The nanobody in this study covered a mostly helical surface of a peptidoglycan-binding domain-containing protein from an unclassified Streptomyces. That surface included a short loop and mixed aromatic side chains with charged ones. Every structure and outcome described here was computed, and no binding was measured.

Target sequence: MTVIPSTSGVSAAGIEAQCSLVRASRDLGHAGMNPGTVDGIFGRNSQNAMREFQRWVNRTFGAGSVAEDGLPGPESWPYLRRFF

Starting nanobody: EVQLVESGGGLVQPGGSLRLSCAASGFTISNYYMAWFRQAPGKEREGVSGIIVSDGTTYYADSVKGRFTISSDNAKNTVYLQMNSLRPEDTAVYYCARLDISREGGIPYDLRFYWGKGTLVTVSS

Backbone model:
């Protein structure tokens, strides 16, 4: 998946990103990555969780590895995809 | 050569405290994400807490927030988990872990934890 999820409507990319963030939260012991309900709507809670994931990536693997914008783009999807 | 050795587990009453230690050898913890996981009987292993050792940033599962504190001592190459207000549901084998990343052409293709042997914590009610 390389598509940025809709922030206002249900999307397949939104569901996939939310599921990955739930798994990352669990696997990394990292509650701030939990977007809450997996409903496919990549709203404020999902964007906050995604931003926390992106911050974790940059702090763990080097500053500038991904944008910290709360949206899973081409830079972020490779990291996020490992938590399917 | 890489080893993670957990210690400090034991039997404790509900409401009690334990401090787990994870002594690392064969590498320096300072550039790694280090974590504690736990596995209760019949359940999947779950993340409890993590620390980005280089900058001290810490993370917690919701079930342990406010009760557990992860920390590190770089001079001793050791990660700690201070567990307070223990509950019977905290009973588990606790594992220390180091996060490894594999890359190809700068692109991550694998994220895996290297696991310690574990230390048993029993909270008896």
């Amino acid at each position: 998946m390389t598509v940025i999820p809709s922030t206002s409507g249900v999307s397949a990319a939104g569901i996939e990103a939310q599921c990955s963030l739930v798994r990352a939260s669990r696997d990394l012991g990292h509650a701030g990555m939990n977007p809450g309900t997996v409903d496919g709507i990549f709203g404020r809670n999902s964007q906050n969780a995604m931003r926390e994931f992106q911050r974790w990536v940059n702090r763990t693997f080097g500053a500038g590895s991904v944008a910290e914008d709360g949206l899973p783009g081409p830079e972020s999807w490779p990291y996020l995809r490992r938590f399917f | 050569e890489v080893q993670l050795v957990e210690s400090g587990g034991g039997l404790v009453q509900p409401g009690g405290s334990l401090r787990l230690s994870c002594a690392a050898s064969g590498f320096t913890i300072s550039n790694y994400y280090m974590a504690w996981f736990r596995q209760a009987p019949g359940k999947e292993r779950e993340g409890v807490s993590g620390i980005i050792v280089s900058d001290g940033t810490t993370y917690y599962a919701d079930s342990v927030k406010g009760r557990f504190t992860i920390s590190s001592d770089n001079a001793k190459n050791t990660v700690y988990l201070q567990m307070n207000s223990l509950r019977p549901e905290d009973t588990a084998v606790y594992y220390c872990a180091r996060l490894d990343i594999s890359r190809e052409g700068g692109i991550p293709y694998d994220l895996r934890f290297y696991w310690g042997k574990g230390t048993l914590v029993t909270v008896s009610s």

Residues are numbered sequentially along each chain, not by an antibody scheme. Each trial made one substitution in the parent, meaning the best design up to that point.

## Trial 1: Leu99 to His

Leu99, in the binder's CDR3, lay against target Trp56. Relative to the parent, Leu99 to His was predicted to bind worse. The variant could not be placed reliably on the target, so its contacts were unknown. A polar imidazole may have been a poor replacement for a flexible hydrocarbon beside the indole ring.

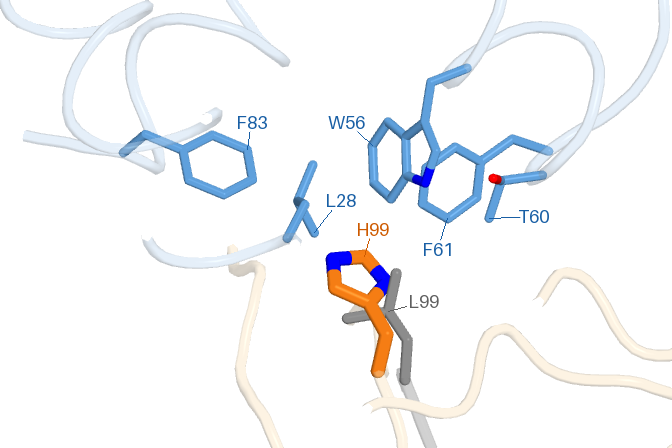
Leu99 to His near target Leu28, Trp56 and Phe61, with the old side chain in gray, the new one in orange and target residues in blue. These views use one predicted model apiece and draw its polar contacts as dashes; some don't hold up in repeat predictions, and the text doesn't count them.

## Trial 2: Asp110 to Trp

Asp110, also in CDR3, formed a salt bridge with target Arg82. Substituting Trp produced looser predicted binding, and no dependable model of the complex emerged. Loss of the negative charge, the added bulk, or both could have been responsible.

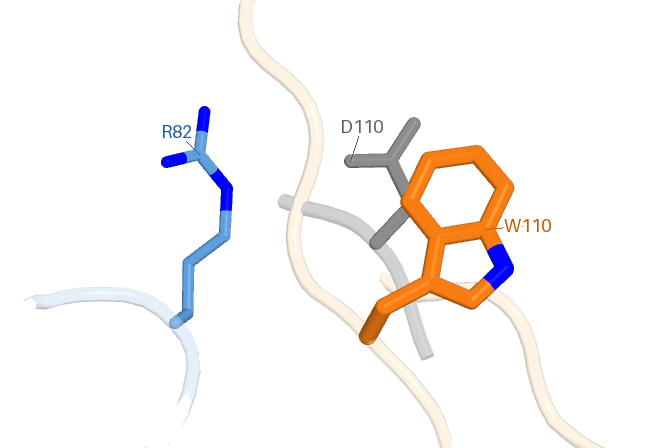
Asp110 to Trp beside target Arg82.

## Trial 3: Tyr33 to Gly

The binder's CDR1 residue Tyr33 hydrogen-bonded to the backbone of target Leu28 and rested against target Trp56. Tyr33 to Gly was computed to be unfavorable for binding, and the variant's position on the target was uncertain. Glycine has no side chain, so it presumably gave up both interactions.

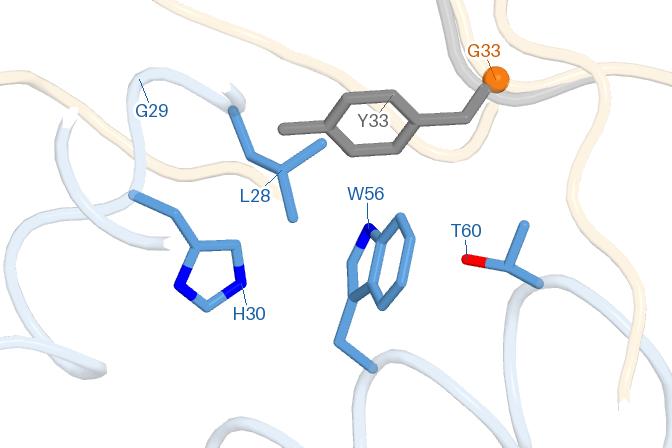
Tyr33 to Gly, overlaid on the parent's pose, near target Leu28 and Trp56.

## Trial 4: Pro108 to Glu

Pro108 in CDR3 nestled against target Pro78 and Tyr79. Pro108 to Glu was expected to bind worse than the parent, and it gave no trustworthy binding geometry. Proline restrains a loop and offers a nonpolar face to neighboring rings, and flexible, charged glutamate probably did neither.

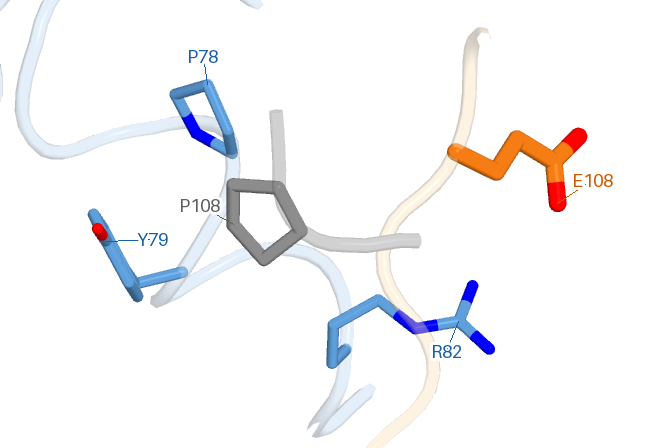
Pro108 to Glu, overlaid on the parent's pose, near target Pro78, Tyr79 and Arg82.

## Trial 5: Ile52 to Thr

Ile52, in the binder's CDR2, lay along target Arg59. Compared with the parent, Ile52 to Thr produced tighter modelled binding, and the variant became the new parent. Thr52 kept the contact, while binder Asp62 in the framework now met target Ala31. Threonine retains the branched shape of isoleucine but is smaller and more polar, which may have suited a position next to a charged side chain.

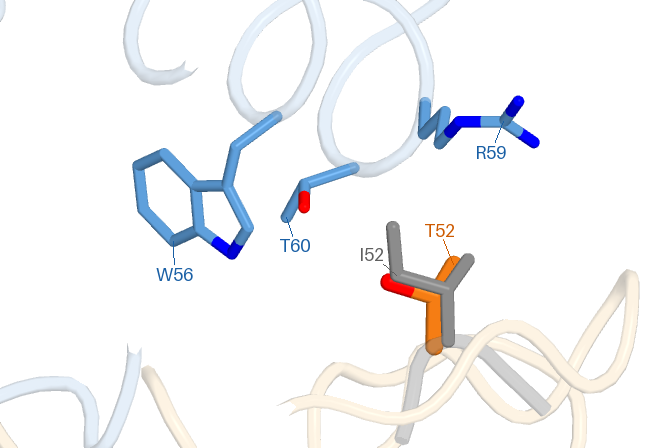
Ile52 to Thr near target Trp56, Arg59 and Thr60.

## Trial 6: Tyr33 to Phe

Binder Tyr33 still touched target Trp56 and bonded to the target backbone at Leu28. Tyr33 to Phe was predicted to be strongly unfavorable, and the complex could not be modelled with confidence. Because phenylalanine lacks only the hydroxyl, the result suggested that the hydrogen bond mattered and that a ring alone was insufficient.

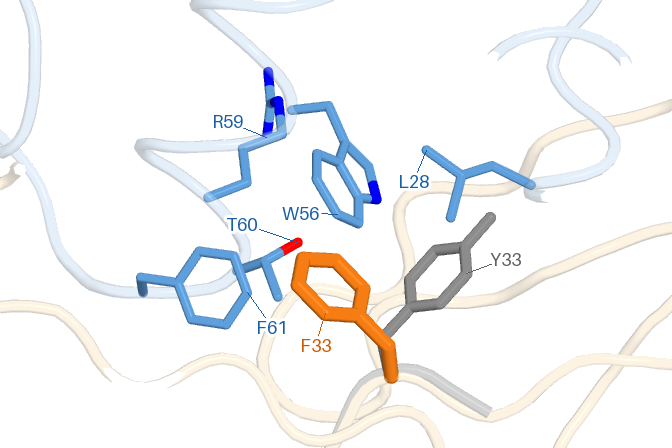
Tyr33 to Phe, overlaid on the parent's pose, near target Leu28 and Trp56.

## Trial 7: Leu111 to Ile

Leu111 in CDR3 fitted among target Phe61, Arg82 and Phe83. Relative to the parent, Leu111 to Ile was computed to bind worse. Ile111 touched target Tyr79 in place of those partners. The two side chains are isomers, so shape was the likely cause: isoleucine branches closer to the backbone and may have fitted this site less well.

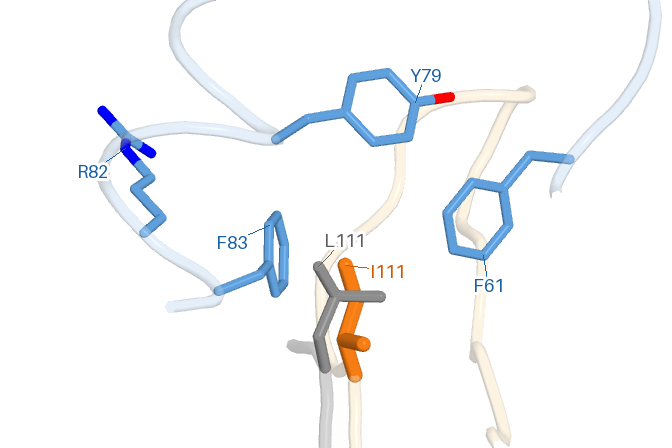
Leu111 to Ile among target Phe61, Tyr79, Arg82 and Phe83.

## Trial 8: Ile101 to Leu

Ile101, another CDR3 residue, contacted target Phe61. Ile101 to Leu produced much tighter predicted binding and was carried forward. Leu101 reached target Tyr79 as well as Phe61, and binder Thr52 gained a hydrogen bond to target Thr60. Binder Leu111 lost touch with target Phe61, and binder Phe113 shifted from target Leu28 to Asp27. Moving the branch outward apparently improved the fit against the aromatic rings and let the wider interface resettle.

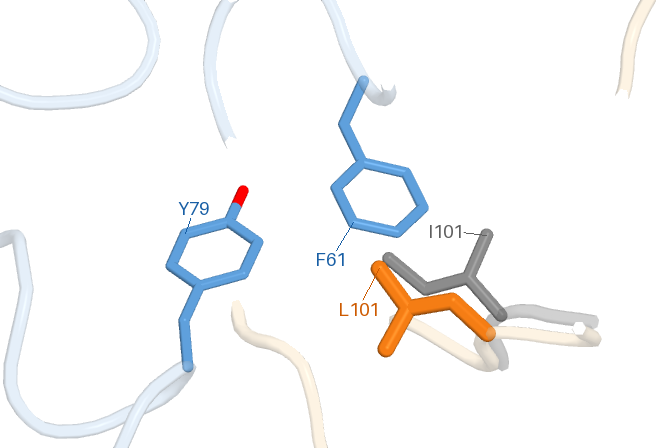
Ile101 to Leu beside target Phe61 and Tyr79.

## Trial 9: Tyr33 to Pro

In this parent, binder Tyr33 leaned on target Leu28 and Trp56 and kept its hydrogen bond to the Leu28 backbone. Tyr33 to Pro was computed to be strongly unfavorable, with no reliable placement on the target. Like glycine and phenylalanine, proline could not supply the hydroxyl, and it may also have distorted CDR1.

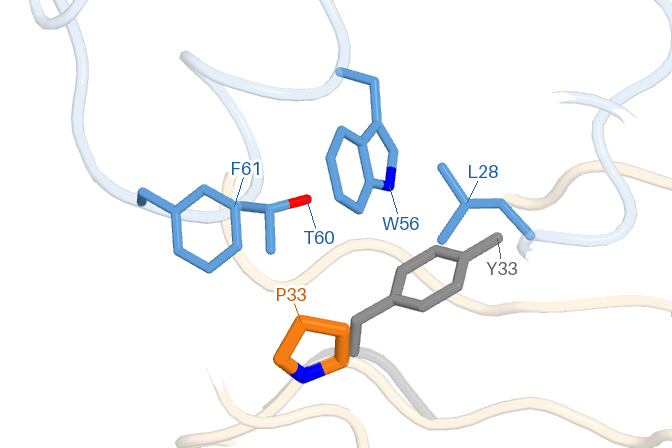
Tyr33 to Pro, overlaid on the parent's pose, near target Leu28 and Trp56.

## Trial 10: Tyr109 to Ile

Tyr109 in CDR3 hydrogen-bonded through its backbone to target Arg82. Tyr109 to Ile was expected to bind about as well as the parent, which was retained. Ile109 made the same bond. Elsewhere, binder Phe113 regained target Leu28 and binder Leu101 lost target Tyr79. The side chain probably mattered little because the main chain made the contact.

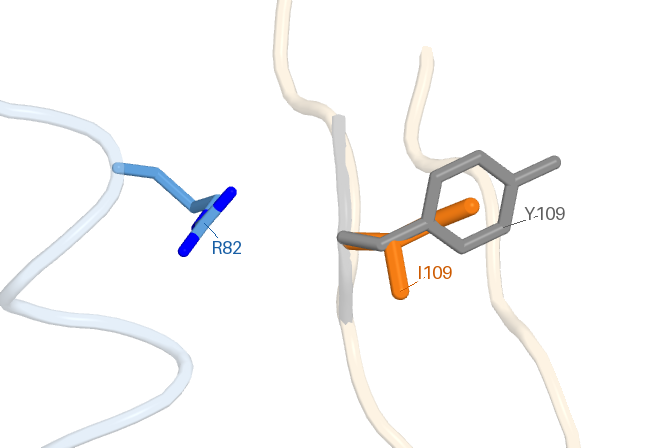
Tyr109 to Ile beside target Arg82.

## Trial 11: Phe113 to Tyr

Phe113, near the end of CDR3, rested against target Asp27. Phe113 to Tyr produced tighter modelled binding and gave a new parent. Tyr113 formed a hydrogen bond to the backbone of that aspartate, although binder Leu101 lost contact with target Tyr79. The ring seems to have held the added hydroxyl within reach of a backbone partner.

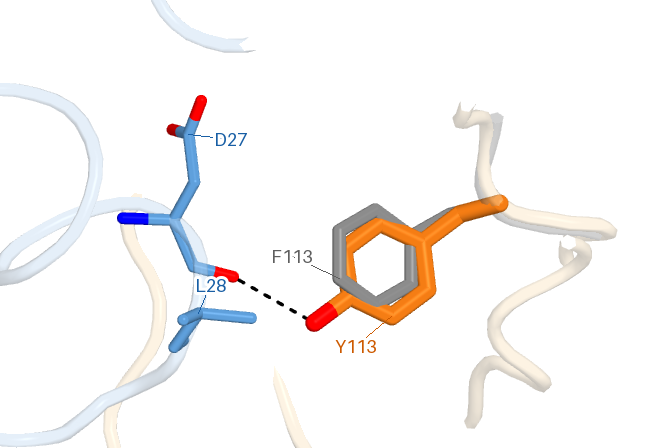
Phe113 to Tyr near target Asp27 and Leu28.

## Trial 12: Ser54 to Glu

Ser54 in CDR2 only grazed target Arg59. Ser54 to Glu was predicted to be unfavorable for binding. Despite the nearby positive charge, Glu54 made no persistent contact with the target, while binder Leu101 regained target Tyr79. These contacts did not explain the decline.

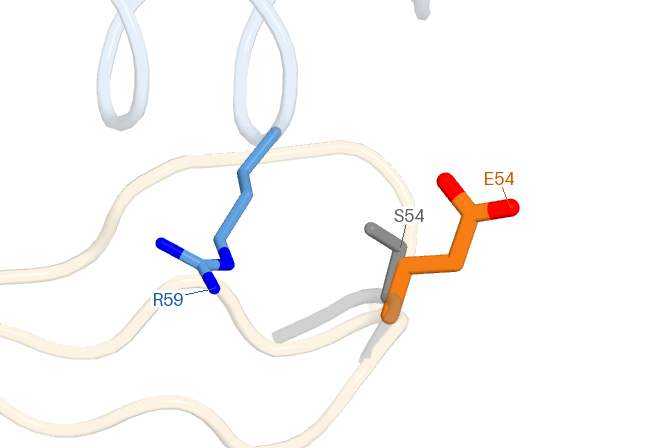
Ser54 to Glu near target Arg59.

## Trial 13: Leu101 to Thr

Binder Leu101 lay against target Phe61. Relative to the parent, Leu101 to Thr was computed to bind far worse. Thr101 still touched that ring, but binder Thr52 lost its hydrogen bond to target Thr60. Binder Pro108 left target Pro78 and Tyr79 and gained a backbone hydrogen bond to target Arg82. Threonine branches early, as isoleucine does, and is also smaller and polar, so it probably filled this site too poorly to keep the surrounding contacts in place.

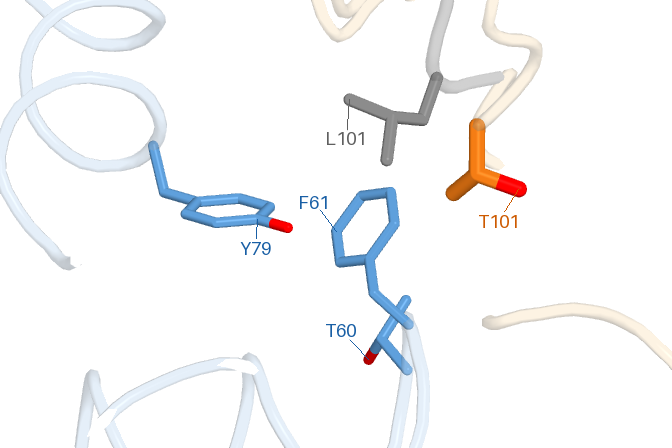
Leu101 to Thr near target Thr60, Phe61 and Tyr79.

## Trial 14: Thr57 to Ser

Thr57 in CDR2 sat against target Arg59. Thr57 to Ser produced roughly equivalent predicted binding, and the parent was kept. Ser57 only brushed the arginine, which suggested that the contact made by the threonine methyl group contributed little.

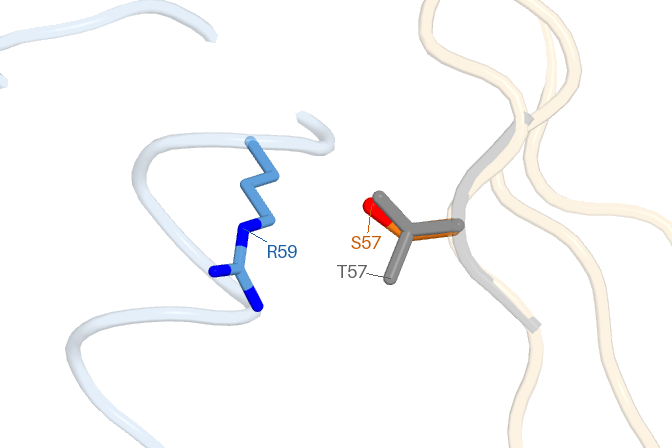
Thr57 to Ser beside target Arg59.

## Trial 15: Tyr113 to Asp

Binder Tyr113 hydrogen-bonded to the backbone of target Asp27. Tyr113 to Asp was predicted to be strongly unfavorable, and the variant's binding mode was left unresolved. Aspartate lacks the ring shared by phenylalanine and tyrosine, was probably too short to reach the backbone, and may have been repelled by the target's own aspartate.

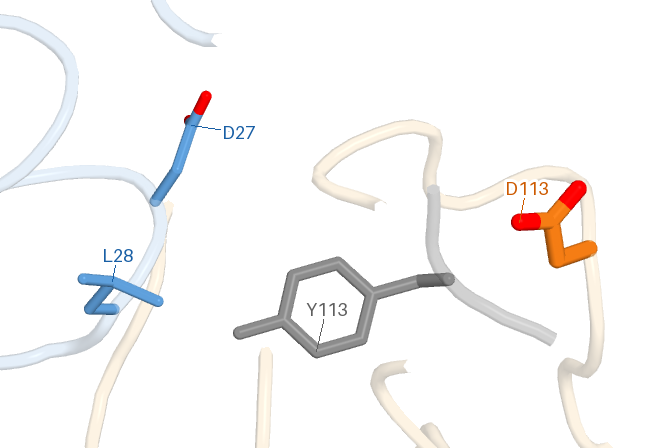
Tyr113 to Asp, overlaid on the parent's pose, near target Asp27 and Leu28.

## Trial 16: Ile107 to Val

Ile107 in CDR3 touched target Pro78. Ile107 to Val was expected to bind about the same as the parent and was not carried forward. Val107 preserved the contact, so the slightly shorter nonpolar side chain appeared sufficient.

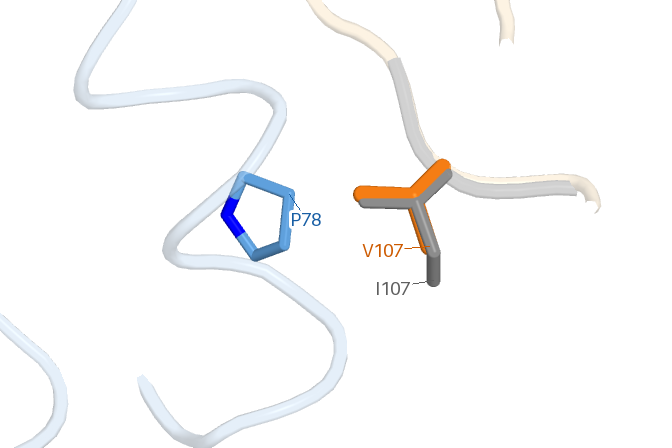
Ile107 to Val beside target Pro78.

## The resulting design

The best design combined Ile52 to Thr, Ile101 to Leu and Phe113 to Tyr. Its interface was modelled with confidence, and it was predicted to bind far better than the starting nanobody.

Final sequence: EVQLVESGGGLVQPGGSLRLSCAASGFTISNYYMAWFRQAPGKEREGVSGITVSDGTTYYADSVKGRFTISSDNAKNTVYLQMNSLRPEDTAVYYCARLDLSREGGIPYDLRYYWGKGTLVTVSS

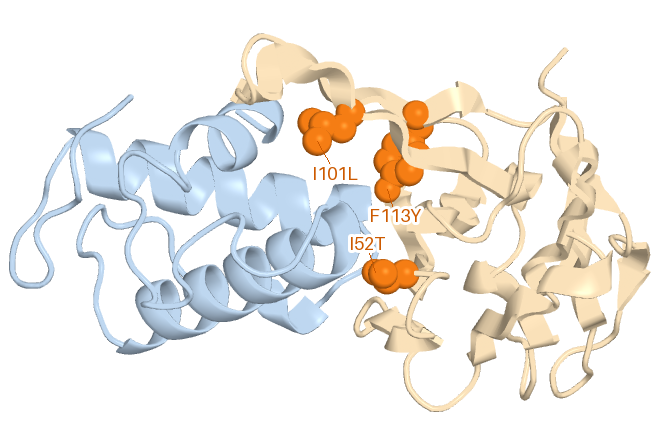
The final complex, with the target in pale blue, the binder in pale orange and the side chains that differ from the start as orange spheres.

## What the predictions favored

The predictions favored tyrosine at binder positions 33 and 113, where it could hydrogen-bond to the target backbone at Leu28 and Asp27, respectively. Against the target's aromatic residues they favored nonpolar side chains of particular shapes: binder Leu99 on Trp56, Leu101 on Phe61, Leu111 near Phe83, and Pro108 on Pro78 and Tyr79. Beside target Arg59 and Thr60, the small, polar threonine was preferred to isoleucine at binder position 52. Binder framework residues also held the target from Arg26 to Ala31, largely through backbone hydrogen bonds, but were not tested.

Binder positions 57, 107 and 109 tolerated the one substitution tried at each. The predictions argued against removing either key tyrosine hydroxyl, placing early-branching side chains at binder positions 101 or 111, putting histidine at 99, or replacing binder Asp110 with bulky tryptophan. They also disfavored the acidic residues tried at binder positions 54, 108 and 113, even though the target offered several arginines.